Researcher: The target is large ribosomal subunit protein uL18 from Treponema denticola.

Target sequence: MDKKRNDKDRKRFKRKMHIRKSIFGTAERPRMTVFRSNKRISVQVIDDVEGKTLAAVSTMEEALRSLKVNVESGAKVGEEIGKRLKEKNIDTVVFDRNGYLYHGVVKAVADGARKTGIKF

Starting minibinder: SEVERLAREIARLLREGRSGEALRLIEDFVRRMRREAGGRHEKAMKRMTDAMKKFIAEYNELEDPEDKEELAEEIEDQFTPIFRAAVKLANQ

Modelled complex:
Amino acid sequence: MDKKRNDKDRKRFKRKMHIRKSIFGTAERPRMTVFRSNKRISVQVIDDVEGKTLAAVSTMEEALRSLKVNVESGAKVGEEIGKRLKEKNIDTVVFDRNGYLYHGVVKAVADGARKTGIKF
Amino acid sequence: SEVERLAREIARLLREGRSGEALRLIEDFVRRMRREAGGRHEKAMKRMTDAMKKFIAEYNELEDPEDKEELAEEIEDQFTPIFRAAVKLANQ
Repeated sequence: MDKKRNDKDRKRFKRKMHIRKSIFGTAERPRMTVFRSNKRISVQVIDDVEGKTLAAVSTMEEALRSLKVNVESGAKVGEEIGKRLKEKNIDTVVFDRNGYLYHGVVKAVADGARKTGIKF
Repeated sequence: SEVERLAREIARLLREGRSGEALRLIEDFVRRMRREAGGRHEKAMKRMTDAMKKFIAEYNELEDPEDKEELAEEIEDQFTPIFRAAVKLANQ
């Protein structure tokens, strides 16, 4: 995808994130939601129909515990959740910014998952 | 598919300012799915219904026409998999 097309897609996706407040996940297109605190980043992928978490990543996990709350770490968390989703044969999600602005760490999580082939 | 057409019709009604009719279509569809499910999966049916009603309420709160159009497109995209999930539950 060329740079001009990527910029258009990025702007359109950002506006969509700004406008929509409600997000509802299904088994075929589950809700990927991001939580961040001052110390940690967590991501859950949820089937809201069944009320079930299908996959999750947290920097509380021993293998990820050294990660800080920054863009680089957000991208790594995103890559990890993308990997776990692929292992479960989930290739499409709806992204839930969980009230955070869609930039910085939150955007990095989405970008990291996108690099593994996850569709939004 | 029939669920895609239903989601498109919901979005069309919203764009035309006919949200009461959109809500009735949702209610009629879910009522049919509940009946076909024989009263099973009531918690899931309620979660789906409540979510769709929240989307429509949010649509009605917007005043900027460009924002309304963006949300109408999002409603169509999100309602399709919700309706499909309801059909799957009705068949279980």

All structures and changes in binding discussed here are computed predictions, not lab measurements.

The first step is R47K/F55Y/E66V/D67L on the binder. What happens?

Modeller: The modelled interface holds level, so the starting design stays. K47 keeps the arginine's hydrogen bond to the backbone of target D48 but loses its contacts with target F24 and V49. Y55 hydrogen-bonds to the backbone of target S22. Both acids give up salt bridges to target R15, but binder E70 picks one up, which may compensate.

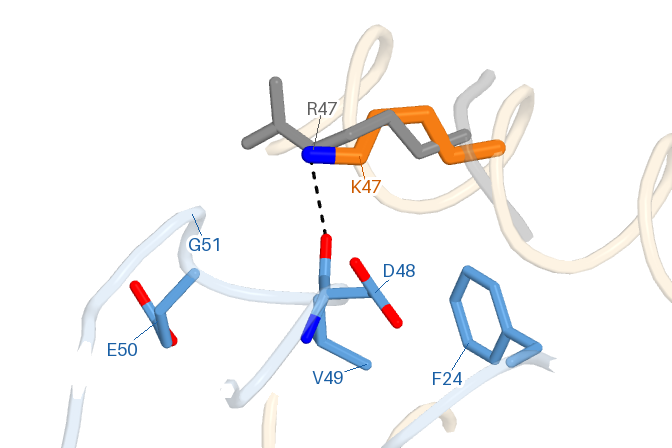
R47K beside target F24 and D48 to G51, with the old side chain gray, the new one orange and target residues blue. These views use one predicted model apiece and draw its polar contacts as dashes; the description keeps to bonds found in a majority of the models.

Researcher: What about K54Y/F55N/D77E/R84K?

Modeller: The modelled interface deteriorates. Y54 and N55 both lie against target K21 and S22, but binder E58 loses its hydrogen bonds to that serine. E77 lacks the backbone hydrogen bond D77 makes to target R29, and K84 drops the salt bridge to target E28. The new contacts may not repay these polar losses.

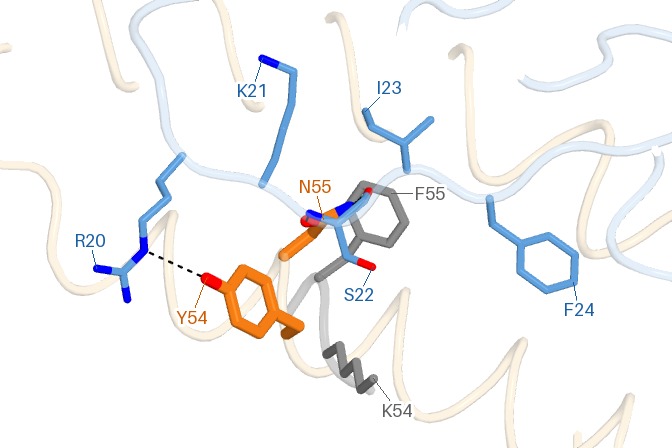
F55N and K54Y with target R20 to F24.

Researcher: And R47Y/F55Y/E58A/R84E?

Modeller: Here it deteriorates sharply, leaving no reliable placement of the binder. Alanine cannot make E58's hydrogen bonds to target S22, tyrosine replaces an arginine that bonds to the target backbone, and E84 puts a negative charge where target E28 would meet it. Any of these could contribute.

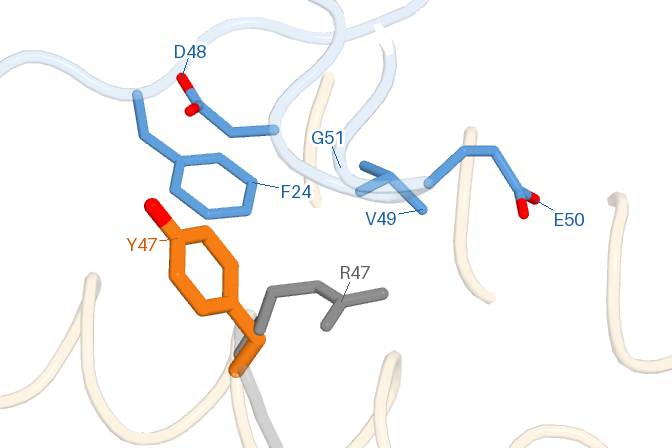
R47Y overlaid on the earlier pose, with target F24 and D48 to G51.

Researcher: How does R47A/F55K/E70K/R84Y fare?

Modeller: The modelled interface deteriorates badly, and the binder's position becomes uncertain. A47 is too short to reach the backbone of target D48 and V49, and Y84 cannot form a salt bridge. K55 and K70 add positive charge near a target stretch rich in lysine and arginine, so repulsion is plausible.

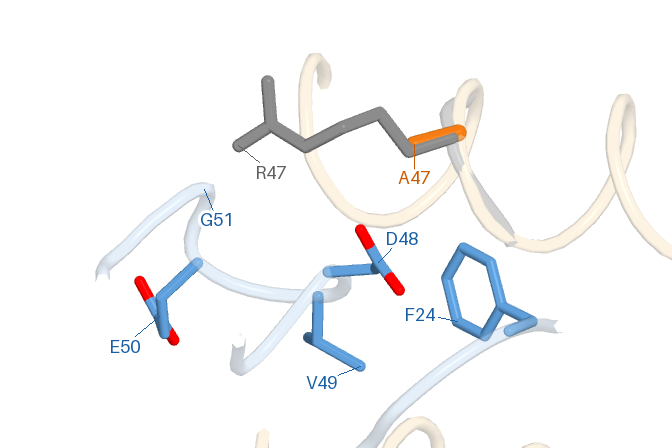
R47A placed on the earlier pose, near target F24 and D48 to G51.

Researcher: Next is E66Y/D67V/E74D/A85Y.

Modeller: With these, the modelled interface deteriorates. Y85, on binder helix 4, spreads over target T26, A27, E28 and V49, and D74 retains the salt bridge to target R20. However, Y66 and V67 lose their bridges to target R15, while binder A44 leaves target V49 and binder R47 leaves target F24. The bulky Y85 may be displacing its neighbours on helix 3.

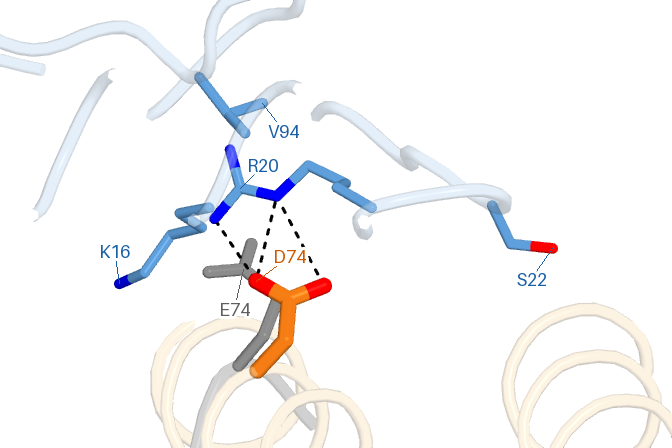
E74D among target K16, R20, S22 and V94.

Researcher: What does F55Y/E74D/Q78L/A85N do?

Modeller: It leaves the modelled interface about where it is, and the starting design remains the best so far. D74 pairs with target R12, K16 and R20, and N85 hydrogen-bonds to target E28, though binder R84 loses its bridge there. L78 cannot make the glutamine's hydrogen bond to the backbone of target F24, but Y55 now bonds to that residue's backbone, perhaps standing in.

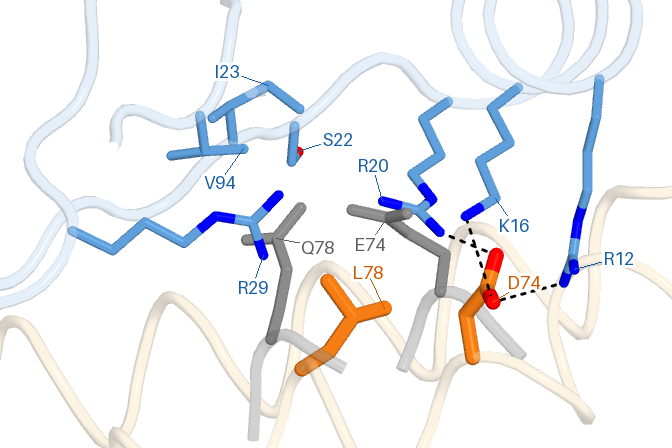
E74D and Q78L with target residues including R12, K16, R20 and R29.

Researcher: And A44L/R47Y/A51Y/E66W?

Modeller: The modelled interface deteriorates heavily, with no dependable bound arrangement. On binder helix 3, A44 rests against target V49 and A51 against target F24. Where alanine already touches the target, larger side chains may have no room. R47 is also replaced, so crowding is only one candidate.

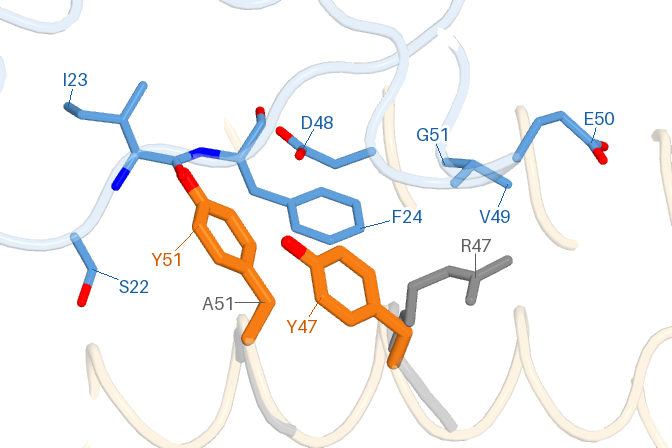
R47Y and A51Y overlaid on the earlier pose, with target S22 to F24 and D48 to G51.

Researcher: What about P81M alone?

Modeller: The modelled interface improves, and this becomes the best design so far. The proline, in binder helix 4, touches target T26, whereas methionine reaches E28 and R29. Binder D77 gains a salt bridge to target R29 and binder F55 meets target I23, although binder D67 lets go of target R15 and I19. The longer side chain probably fits this loop better, and removing a proline may also regularise the helix.

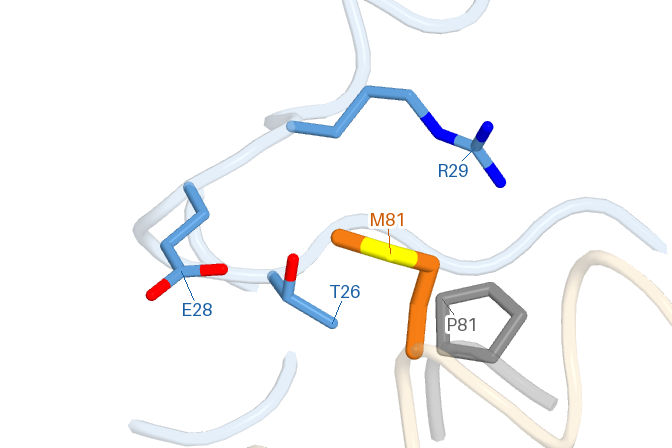
P81M beside target T26, E28 and R29.

Researcher: On that design, what does E74M do?

Modeller: The modelled interface deteriorates, so E74 stays. By now the glutamate only grazes target R20, and the methionine only grazes target S22, so direct contacts explain little. Losing a negative charge near a basic surface is a possible cause.

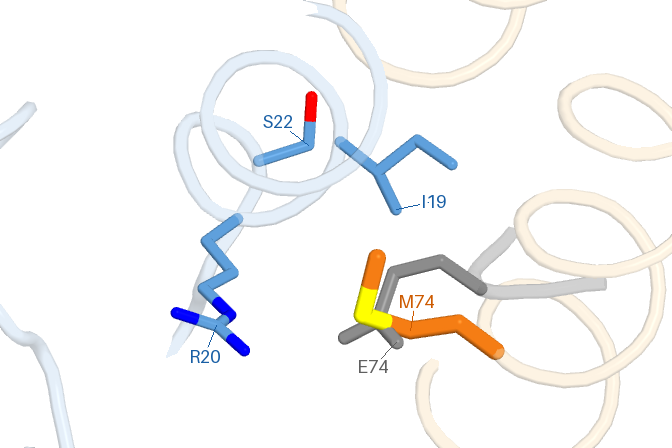
E74M with target I19, R20 and S22.

Researcher: Then A44G/M48A/L62Q/E70K?

Modeller: That brings a large deterioration, and no trustworthy model of the complex. G44 and A48 remove nonpolar atoms that cover target V49 and F24, and glycine tends to loosen a helix. K70 reverses a charge that pairs with target R20. L62 has little contact to lose, so the others are likelier causes.

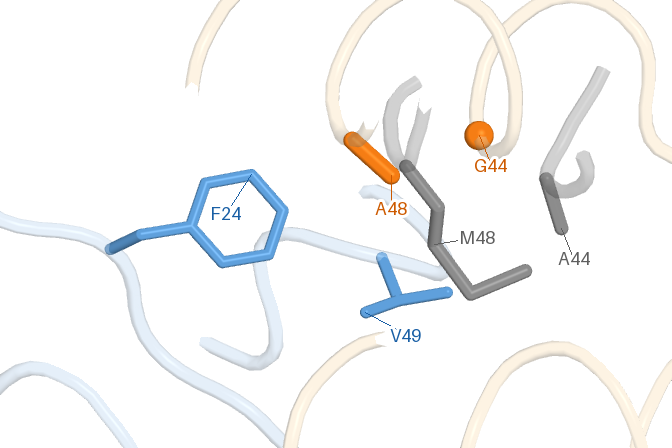
M48A and A44G facing target F24 and V49.

Researcher: How about E58Q/L71K/D77N/A85M?

Modeller: The modelled interface deteriorates steeply, and the binder finds no convincing position. E58 and D77 form salt bridges with target R20 and R29 respectively. Their amide counterparts are similar in shape but uncharged, while K71 puts a positive charge where leucine lies against target R20. The combined shift in charge may be responsible.

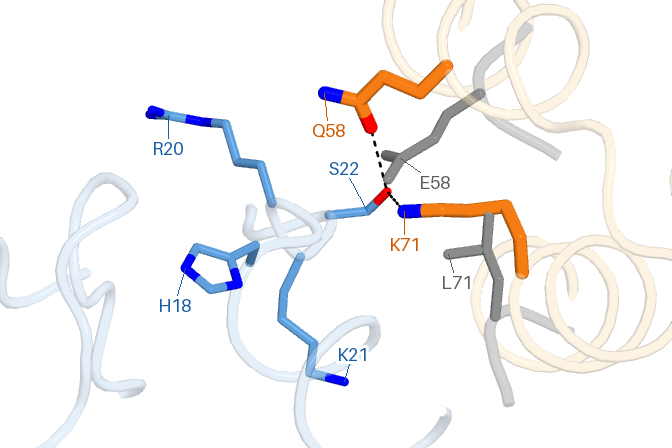
E58Q and L71K near target H18, R20, K21 and S22.

Researcher: Next is M52L/K53N/E63D/L71R.

Modeller: The modelled interface improves, and these swaps join P81M in the best design so far. The binder shifts. Where L71 lies against target R20, R71 runs along target K21 and hydrogen-bonds to the backbone of S22. Binder E74 gains a salt bridge to target K21, and binder M81 reaches target T26.

Arginine's long reach and hydrogen-bond donors may offset its charge here. The other swapped residues make no lasting target contact, but they could influence the shift, so R71 cannot take sole credit.

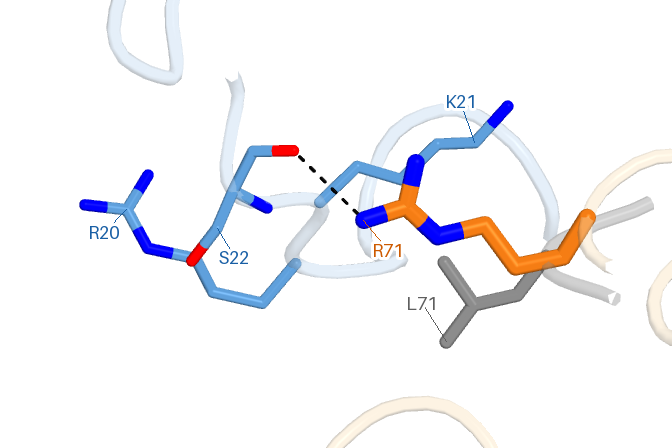
L71R beside target R20, K21 and S22.

Researcher: What follows from K54N/D67W/R71E/L89I?

Modeller: A severe deterioration of the modelled interface, with the binding arrangement unresolved. E71 cannot donate the arginine's hydrogen bond to the backbone of target S22. W67 removes a salt bridge to target K16 and adds bulk near I19, and I89 reshapes a contact with target V49. Their effects cannot be separated.

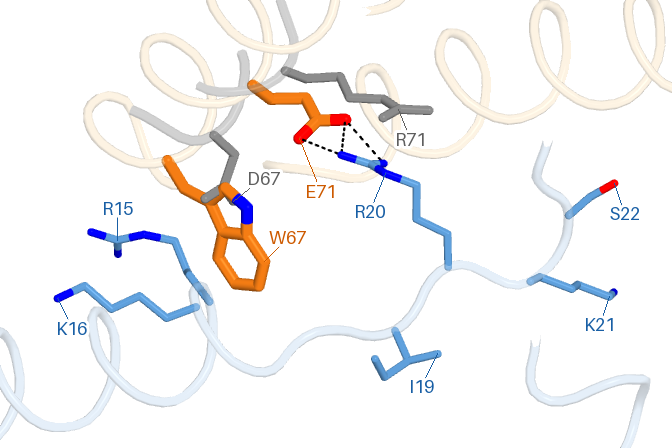
D67W and R71E with target R15, K16 and I19 to S22.

Researcher: And M48I/E58D/M81D/F83M?

Modeller: The modelled interface is essentially unchanged, and the swaps are not kept. I48 still touches target V49 but leaves F24. The shorter D58 keeps a hydrogen bond to the side chain of target S22 but loses the backbone one. D81 trades methionine's packing on target T26, R29 and V94 for a salt bridge to R29, which may balance the losses. Position 83 has no persistent target contact.

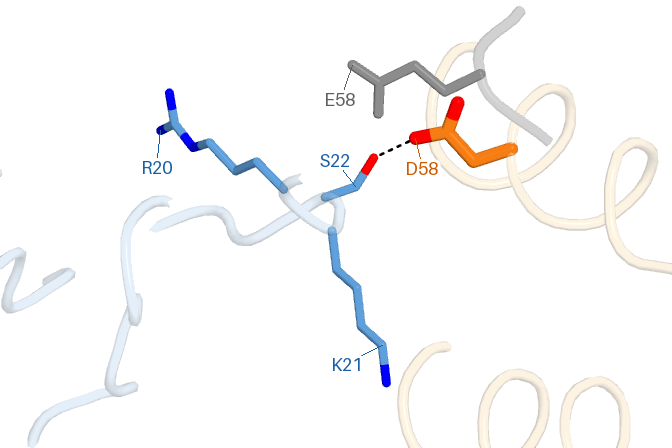
E58D with target R20, K21 and S22.

Researcher: What about R47M/F55L/E58N/D77P?

Modeller: The modelled interface deteriorates greatly, and no placement is credible. M47 lacks the donors to bond to the backbone of target V49, and L55 offers less surface to target S22, I23 and F24. N58 is shorter than the glutamate and uncharged. P77 removes the salt bridge to target R29 and may kink helix 4.

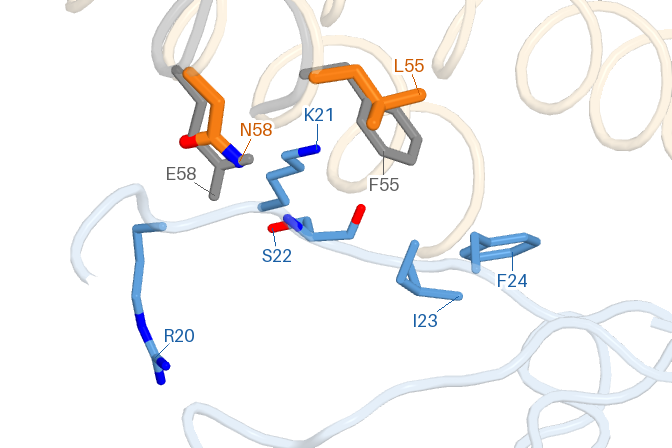
E58N and F55L laid onto the earlier pose, with target R20 to F24.

Researcher: How does F55Y/E70K/Q78F/I82K turn out?

Modeller: It deteriorates drastically, leaving the docking uncertain. K70 would face target K16 and K21, which the glutamate pairs with. F78 cannot hydrogen-bond to the backbone of target F24, and K82 puts a charge where isoleucine packs against that residue. Y55 is a weaker suspect, since it also appears in variants that hold level.

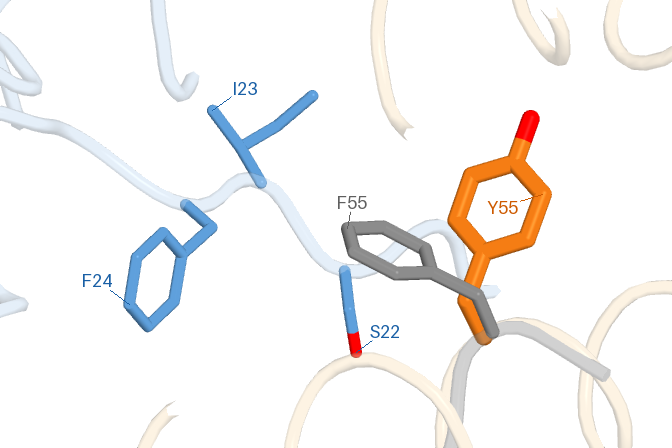
F55Y overlaid on the earlier pose, beside target S22, I23 and F24.

Researcher: Next is R24K/A37M/F55M/E66D.

Modeller: The modelled interface improves, making this the best design so far. Only position 55 is in steady contact with the target. Methionine keeps the phenylalanine's packing on target S22 and I23 but gives up F24, while binder E74 exchanges its bridge to target K21 for contact with I23. A flexible side chain may let the loop settle better, but the contacts do not clearly explain the gain, and the other swaps could act indirectly.

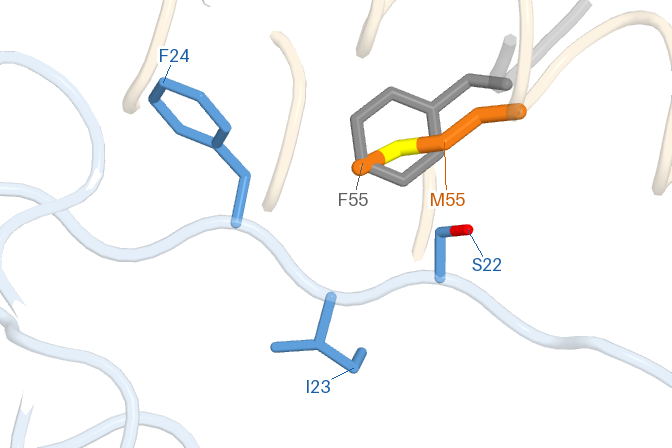
F55M with target S22, I23 and F24.

Researcher: And R71S/D77W/Q78I/I82M?

Modeller: The modelled interface deteriorates sharply, with no well-defined complex. Serine is probably too short to replace R71's bond to the backbone of target S22. W77 cannot form the salt bridge to target R29, nor I78 the hydrogen bond to the backbone of target F24. M82 also alters the packing on F24, so several anchors change together.

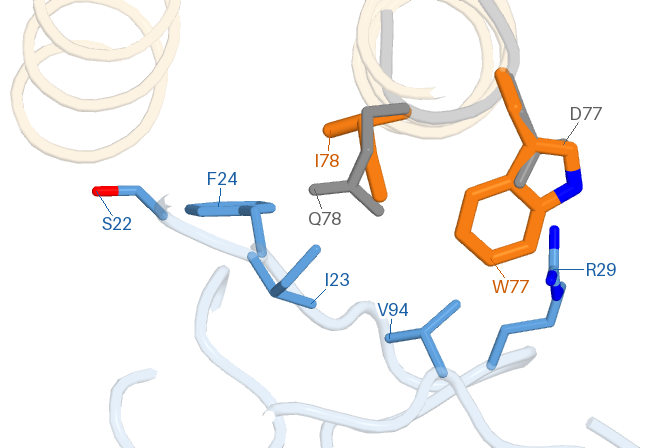
D77W and Q78I placed on the earlier pose, with target S22 to F24, R29 and V94.

Researcher: What does A44P do by itself?

Modeller: It makes no appreciable difference to the modelled interface, and A44 stays. Proline rests against target V49 just as alanine does, suggesting that a compact nonpolar residue is enough here.

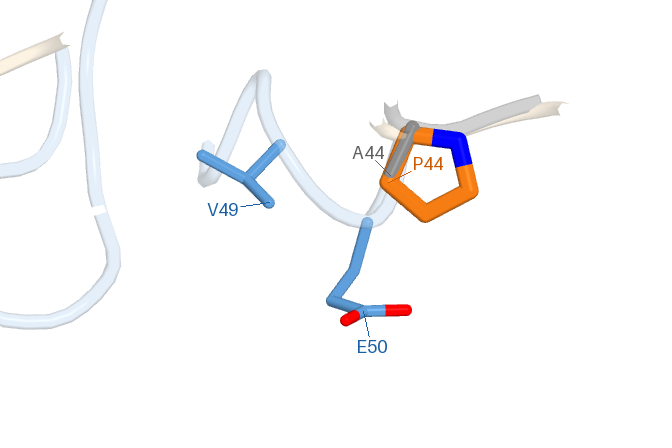
A44P beside target V49 and E50.

Researcher: Which design is best overall?

Modeller: The one combining P81M, M52L/K53N/E63D/L71R and R24K/A37M/F55M/E66D. Its modelled interface is greatly improved over the start and is predicted with confidence.

Its sequence: SEVERLAREIARLLREGRSGEALKLIEDFVRRMRREMGGRHEKAMKRMTDALNKMIAEYNELDDPDDKEERAEEIEDQFTMIFRAAVKLANQ

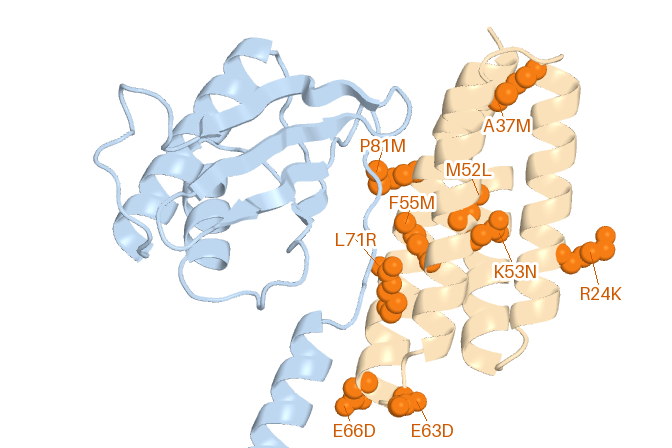
The whole final complex, with the target pale blue, the binder pale orange and side chains that differ from the start as orange spheres.

Researcher: What does this target want from a binder?

Modeller: The predictions favor helices 3 and 4 gripping the target loop from I19 to R29, with further contact at target V49. Binder M48, A51 and I82 provide nonpolar cover for target F24, and A44 and M48 for V49. Positions 44 and 51 appear best kept small. M55 lies against target S22 and I23, and M81 against T26, R29 and V94. P81M is the only gain traced to a single swap.

They also favor polar side chains long enough to reach the target's exposed backbone: binder E58 and R71 at target S22, Q78 at F24 and R47 at V49. An acid at 58 and a basic residue at 47 recur in every variant that holds level or improves. Binder D77 pairs with target R29 and K88 with target E28, and acids seem preferable at 70 and 74.

The changes to avoid are reversing the charge at 70, neutralising 58, 74 or 77, crowding the small residues on helix 3 and stripping the nonpolar cover from target F24 and V49. Apart from E74M, those warnings rest on grouped swaps, so they are inferences about what the predictions favor.